Q: Which surface of the target does the binder cover?

A: The target is a low molecular weight protein arginine phosphatase from Bacillota. The minibinder lays its first helix against a partly hydrophobic target helix, and its second across neighbouring loops that mix greasy and charged side chains. All structures and binding outcomes here are computed predictions, not measurements.

Q: Here is the target: MEEVLNILFVCTGNTCRSVMAQGLFEKMWNEFPEKKIDIKAYSAGVGAVEGINASEEALEILRNEGIDLSHHRSSKVTKELVEKAHYIFTMTRIHKDILLSLYPEAREKIRLFPEYAGMNGREISDPYGRGLENYRLIAGEIKEALKEIMARLNIVGNKDKMLE

And the starting binder, our first working design: QRDRADERRERLADIFAQFIIKARDHGFDDRHRKEFTRLIRLFERDDDISEDDVRQRLRRFFRMVLRQR

The predicted pose of the binder on its target:
Amino acid sequence: MEEVLNILFVCTGNTCRSVMAQGLFEKMWNEFPEKKIDIKAYSAGVGAVEGINASEEALEILRNEGIDLSHHRSSKVTKELVEKAHYIFTMTRIHKDILLSLYPEAREKIRLFPEYAGMNGREISDPYGRGLENYRLIAGEIKEALKEIMARLNIVGNKDKMLE
Amino acid sequence: QRDRADERRERLADIFAQFIIKARDHGFDDRHRKEFTRLIRLFERDDDISEDDVRQRLRRFFRMVLRQR
Repeated sequence: MEEVLNILFVCTGNTCRSVMAQGLFEKMWNEFPEKKIDIKAYSAGVGAVEGINASEEALEILRNEGIDLSHHRSSKVTKELVEKAHYIFTMTRIHKDILLSLYPEAREKIRLFPEYAGMNGREISDPYGRGLENYRLIAGEIKEALKEIMARLNIVGNKDKMLE
Repeated sequence: QRDRADERRERLADIFAQFIIKARDHGFDDRHRKEFTRLIRLFERDDDISEDDVRQRLRRFFRMVLRQR
């Protein structure tokens, strides 16, 4: 249990961006070579309604990647999730700043997702209501960031375990 | 050095956080949480919306929530 690195993806509603990030991460991490740690991914929304399905566009994008998240139900960010997470990845700066205001004690683990991936000056824009093509574009950006984050977490997370 | 966009975003984030804290204390139903989500999405997309407009919309919404029985 305590030897698993927990990461939390955060957007607004937990029906689009953070769901795609979680699903894509789970698939890509399962396929990642030479893993040195176990990582478990979660997702939530700062303004989420509990129990809402992922958007149809997000589900379609994920299905085209071979990922079935039709069972996903949205979750709000809670103190429990924040405490469990070792890293919290927010889609945008407004999400990051909201979490910093709500959970100042978790400051060190709250990161802007693209920035942690080395994609400085970037955010993961909201695709909601903008059509399937926009979801594809956003999913591509998420995959780009995930590739960098997985490599980094495999190194940094292993060092953190060794220091224990 | 921080620019005006950073300062505006930080103030908006604080407004949203204060609203979330207040909502926890008073309890929200799912309808009210959906409207809050819609407001955040609106402000993510509209760089021209003023801080005062955000405060006013959130105050209106919060007063409406508290008055519904």

Round one is L12→M, in the binder's first helix, where leucine grazes target I94. Is the edit predicted to be neutral for binding?

A: No, detrimental. The model cannot place the variant confidently, and so slight a contact does not explain why.

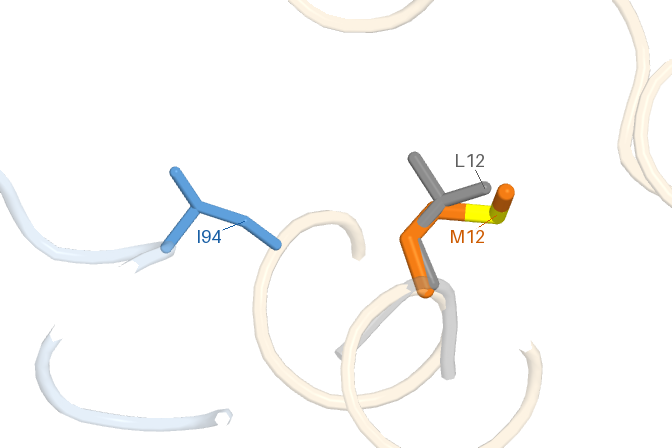
L12→M overlaid on the earlier pose near target I94, with the old side chain gray, the new one orange and target residues blue. The close-ups each come from a single predicted structure, whose polar contacts are dashed; some don't hold up in repeat predictions, and the text doesn't count them.

Q: Round two is L12→A, at the same spot beside target I94. Is this a stronger or weaker predicted binder than the working design?

A: Weaker, again without a reliable pose. Alanine may leave too little bulk to support the helix's packing.

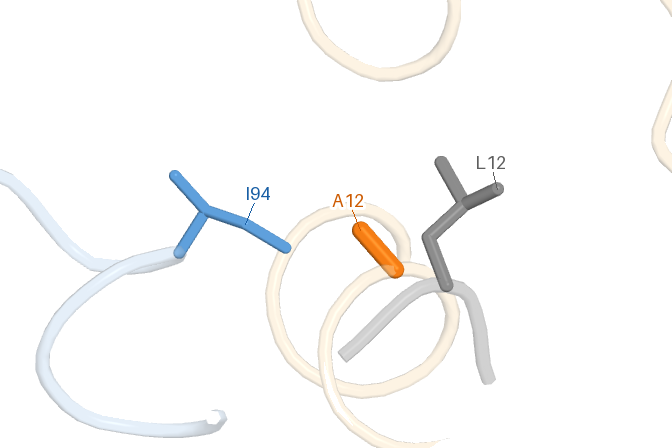
L12→A overlaid on the earlier pose near target I94.

Q: Round three pairs A13→V with D30→L. The first-helix alanine rests on target D97 and I98, the second-helix aspartate on target V49. Is predicted binding worse or better?

A: Worse, and the pose is uncertain. Valine might crowd a snug site, but either edit could be responsible.

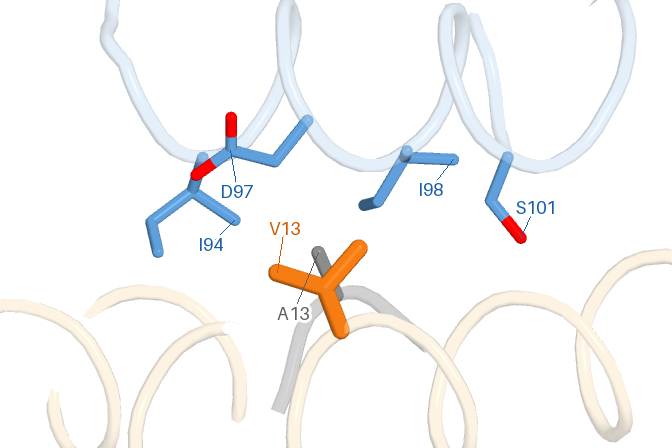
A13→V with target I94, D97, I98 and S101.

Q: Round four combines F36→E and R45→I in the second helix. F36 lies against target G47. R45 forms a salt bridge with target D126 and a hydrogen bond to the backbone of Y128, close to the like-charged R130. Does predicted binding survive intact?

A: No, it weakens sharply, with no dependable pose. Burying a charge at position 36 could be costly, though neither edit is isolated.

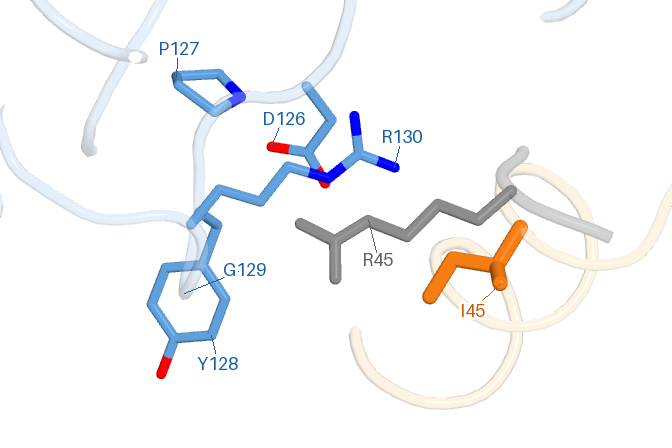
R45→I overlaid on the earlier pose near target D126, Y128 and R130.

Q: Round five is I20→L, where the first helix meets target L102. Is that neutral in the prediction?

A: No, it is detrimental, and the placement becomes doubtful. The two side chains are the same size, so shape probably matters here.

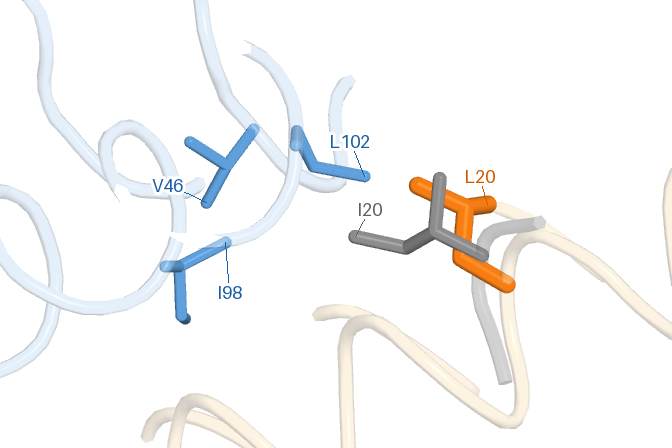
I20→L overlaid on the earlier pose near target V46, I98 and L102.

Q: Round six makes F16→M and A17→V in the first helix. F16 leans on target I98, and A17 on target S101 and L102. Is the variant expected to bind more strongly or weakly?

A: More weakly, with no trustworthy pose. Losing the ring or enlarging the alanine could each spoil a close fit.

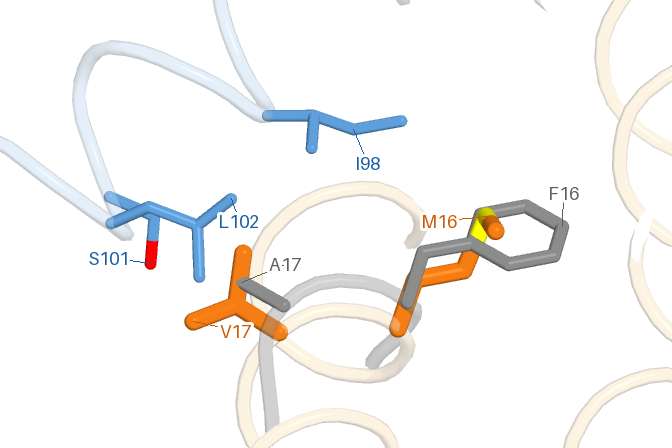
F16→M and A17→V overlaid on the earlier pose near target I98, S101 and L102.

Q: Round seven joins R9→A and R41→E. R9, in the first helix, lies along target R93 and I94 and bridges to D97. R41, in the second, bridges to target D126 and rests on Y128. Is modelled binding worse or better?

A: Worse, without a clear pose. Both salt bridges are removed together, so their shares cannot be told apart in this round.

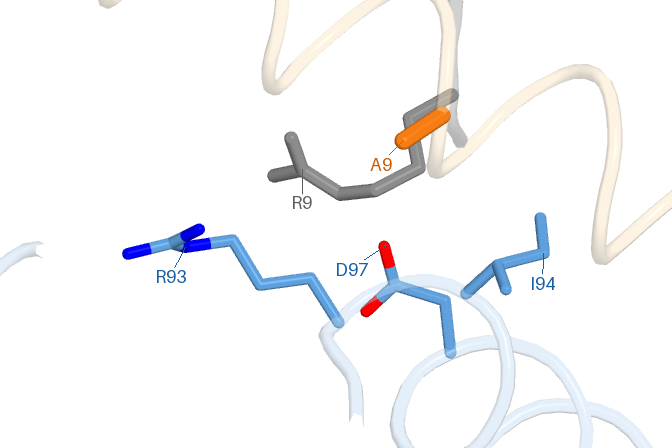
R9→A overlaid on the earlier pose near target R93, I94 and D97.

Q: Round eight is A13→L, at the alanine against target D97 and I98. Does binding come through intact in the model?

A: No, it weakens, and the pose is unsettled. Together with round three, this suggests little room for a larger side chain.

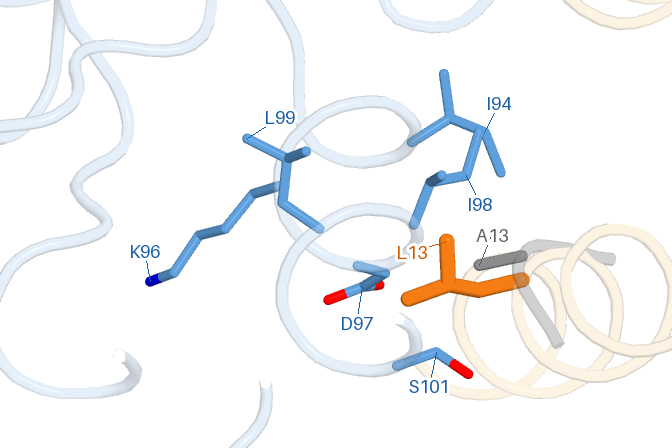
A13→L overlaid on the earlier pose near target I94, D97, I98 and S101.

Q: Round nine is K34→L, where a second-helix lysine touches target V49. Is the predicted effect neutral?

A: No, beneficial, and K34→L enters the working design. Leucine keeps the contact, and binder R33 now reaches V49 too. A hydrophobic partner probably suits that valine better than a charged one. The gain comes even though binder R24 and E44 lose hydrogen bonds to target Y103 and H95, and binder T37 stops resting on target T12.

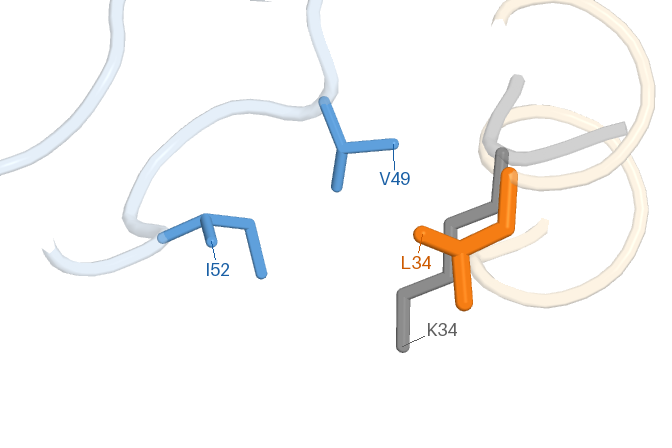
K34→L with target V49 and I52.

Q: Round ten is I20→A, at the isoleucine against target L102. Is the predicted binder stronger or weaker?

A: Weaker, with no convincing pose. Since leucine also loses ground, the site seems to need both isoleucine's bulk and its shape.

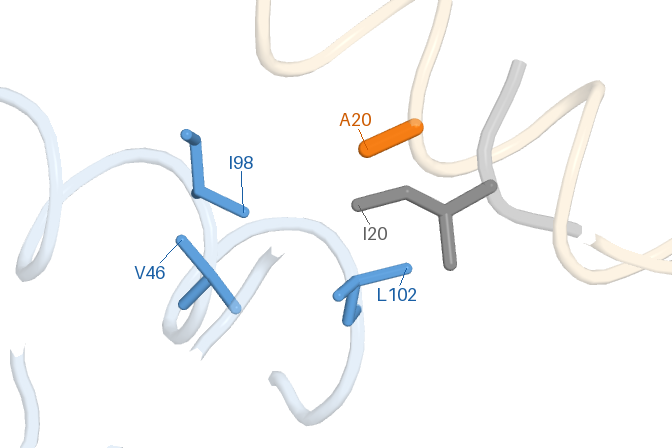
I20→A with target V46, I98 and L102.

Q: Round eleven is R33→L. This second-helix arginine touches target V49 and sits near the positive K76. Is computed binding worse or better?

A: Neither; it is about unchanged, so R33 stays. Leucine only skims target G47, A48, V49 and K76. Relief from repulsion may be offset by looser packing.

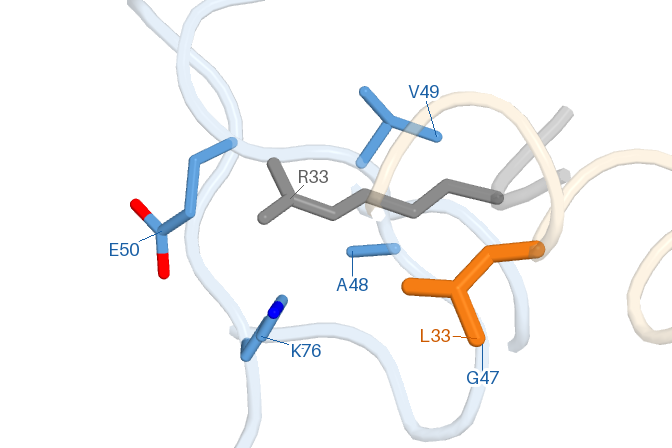
R33→L with target G47, A48, V49 and K76.

Q: Round twelve is R9→F, replacing the arginine that lies along target R93 and I94 and pairs with D97. Is binding predicted to hold up?

A: No, it weakens. The ring just brushes target I94 and D97. Binder D6 gains a salt bridge to target R93, but that apparently cannot replace the arginine's bridge and packing.

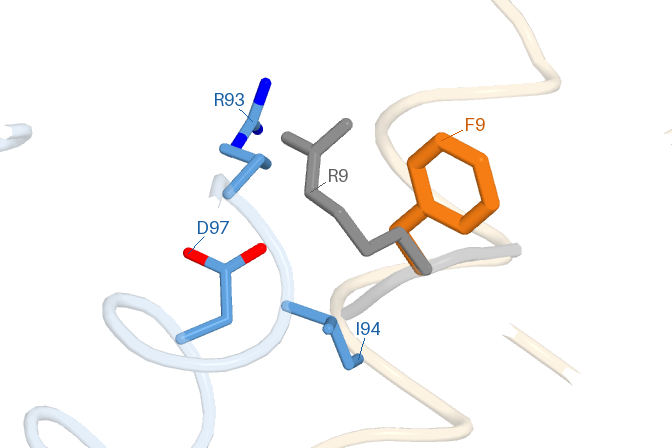
R9→F with target R93, I94 and D97.

Q: Round thirteen is R45→N. The arginine rests on target D126 and R130, bridges to D126 and bonds to the Y128 backbone. Is the edit neutral in the model?

A: Yes, roughly neutral, and it is not kept. Asparagine hydrogen-bonds to target D126. That bond, plus less repulsion from target R130, may balance the lost contacts.

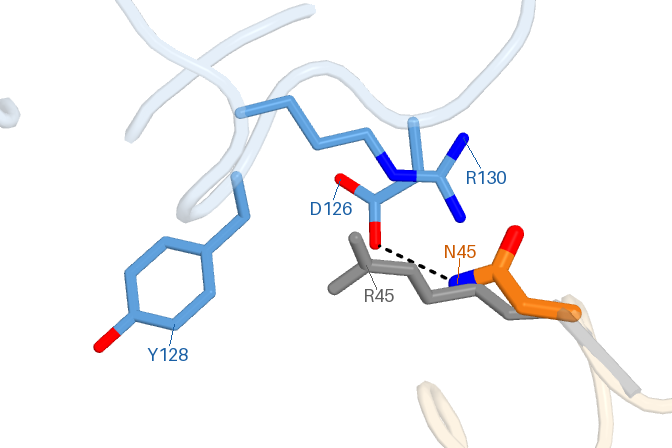
R45→N with target D126, Y128 and R130.

Q: Round fourteen combines A17→I with R45→N. The alanine touches target L102, and the arginine the loop around target D126. Is the predicted binder stronger or weaker?

A: Much weaker, with no secure pose. R45→N alone makes little difference, which points to A17→I. As with valine in round six, a branched side chain may push the helices apart.

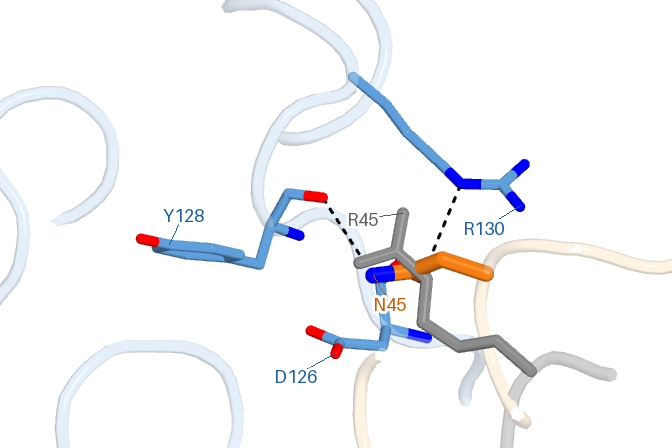
R45→N with target D126, Y128 and R130.

Q: Round fifteen is F36→W with R45→F. F36 lies on target G47, while R45 engages target D126, Y128 and R130. Is expected binding worse or better?

A: Far worse, and the model finds no firm placement. Tryptophan may be too large, or phenylalanine ill suited to a charged loop. Both positions change together, as in round four, so the cause stays open.

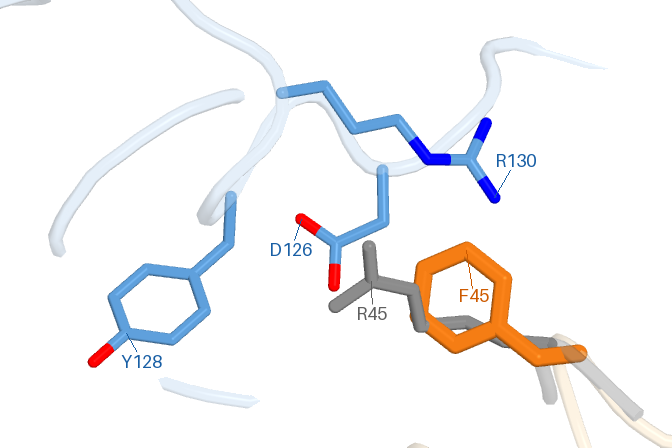
R45→F with target D126, Y128 and R130.

Q: Round sixteen is R41→E alone, at the arginine that pairs with target D126 and lies on Y128. Does modelled binding survive?

A: Yes, essentially intact, though the working design keeps R41. Glutamate sits near the like-charged D126 but packs against target T12, as binder T37 does again. That packing may compensate for the lost bridge.

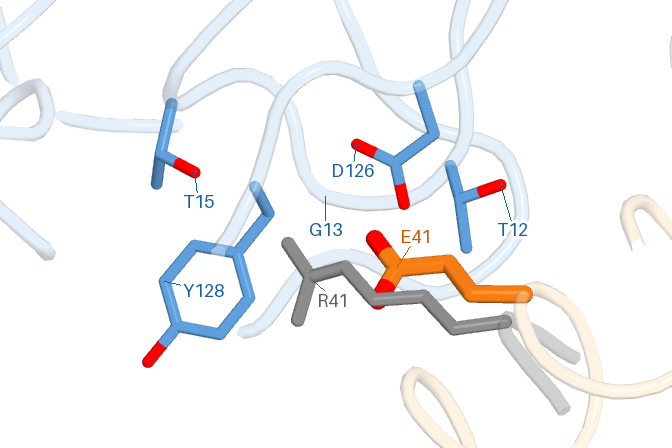
R41→E with target T12, D126 and Y128.

Q: Round seventeen is E10→R. This first-helix glutamate sits close to target D97, another acid. Is that predicted to be neutral?

A: No, it is beneficial, and E10→R is carried forward. Arginine makes only glancing contact with D97, so the likely gain is the removal of repulsion. Binder T37 also takes over from F36 in packing against target G47.

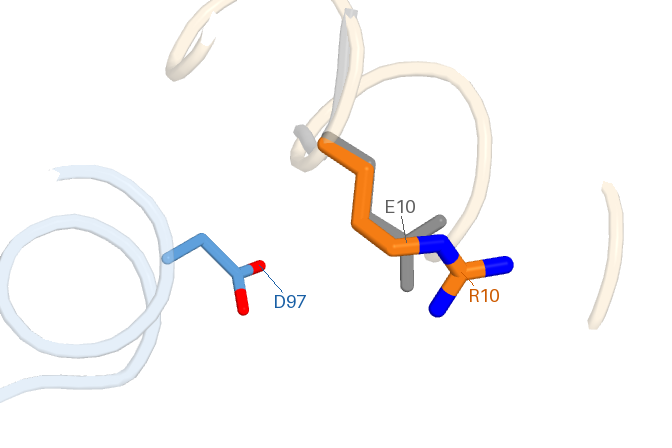
E10→R with target D97.

Q: Round eighteen is R9→A alone. R9 still lies along target R93 and I94 and bridges to D97. Is the prediction stronger or weaker binding?

A: Far weaker. Alanine scarcely reaches target I94 and D97, and binder T37 loses its packing on target G47. As with phenylalanine, the missing bridge and packing are the probable cause, even with R10 next door.

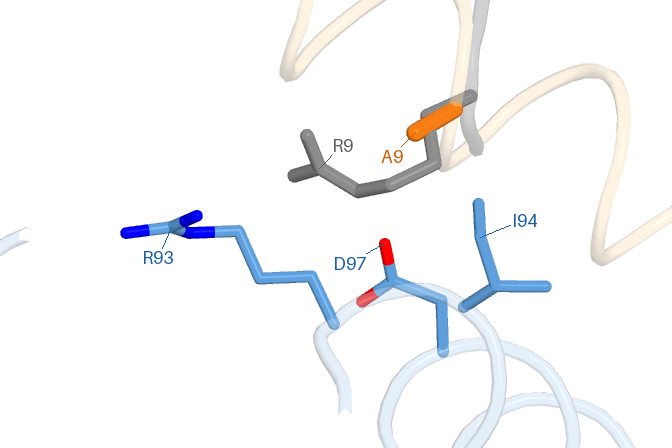
R9→A with target R93, I94 and D97.

Q: Round nineteen pairs L12→I with D47→P. L12 grazes target I94, and binder D47 sits in a loop with no lasting target contact. Is predicted binding worse or better?

A: Better, and both edits are kept. I12 still only grazes I94, P47 makes no steady contact, and binder T37 loses its packing on target G47, so the contacts do not explain the gain. Proline might stiffen the loop or isoleucine improve the binder's own packing, but neither can be credited alone.

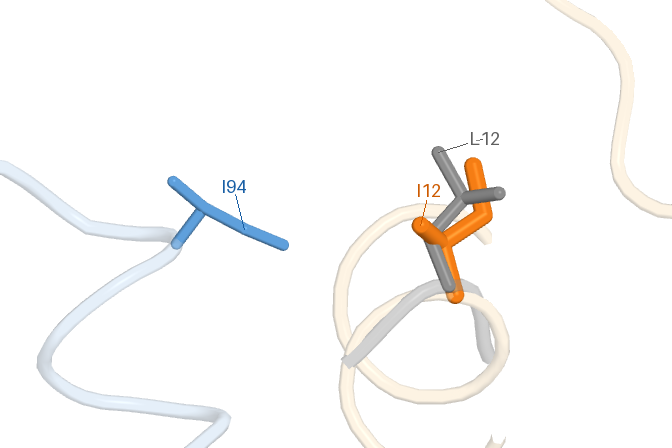
L12→I with target I94.

Q: Which design comes out best?

A: The one carrying E10→R, L12→I, K34→L and D47→P. It is predicted to bind far better than the start, with a confidently modelled interface: QRDRADERRRRIADIFAQFIIKARDHGFDDRHRLEFTRLIRLFERDPDISEDDVRQRLRRFFRMVLRQR

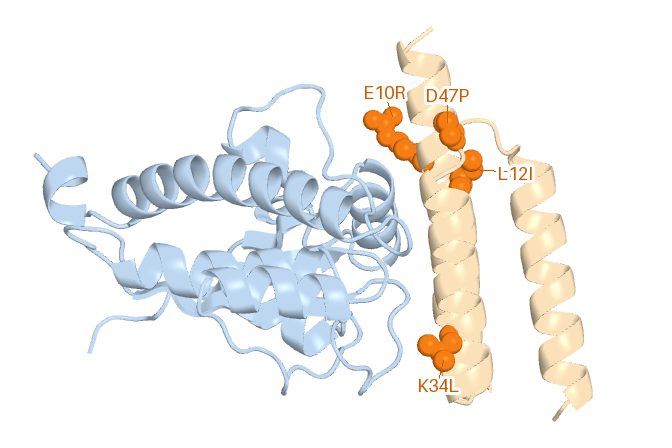
The whole final complex, with the target pale blue, the binder pale orange and side chains that differ from the start as orange spheres.

Q: What does this target want from a binder?

A: Along the first helix, the predictions favor arginine at 9, bridging to target D97, and arginine over an acid at 10. They favor small alanines at 13 and apparently 17, and isoleucine at 20 against target L102. F16 and I21 complete that hydrophobic face, though neither is tested alone.

On the second helix, they favor leucine at 34, which ends up against target V49 and I52. Binder T37, I40 and E44 also hold the target, with E44 bonding to target T12 and H95 and bridging to R17, but they go unedited. Positions 33, 41 and 45 each tolerate a replacement, so a modelled salt bridge is not always essential.

The predictions argue against removing R9, placing an acid beside target D97, adding bulk at 13 or 17, reshaping I20, or putting methionine or alanine at 12. F36 is safest left as it is, although that evidence comes only from paired edits.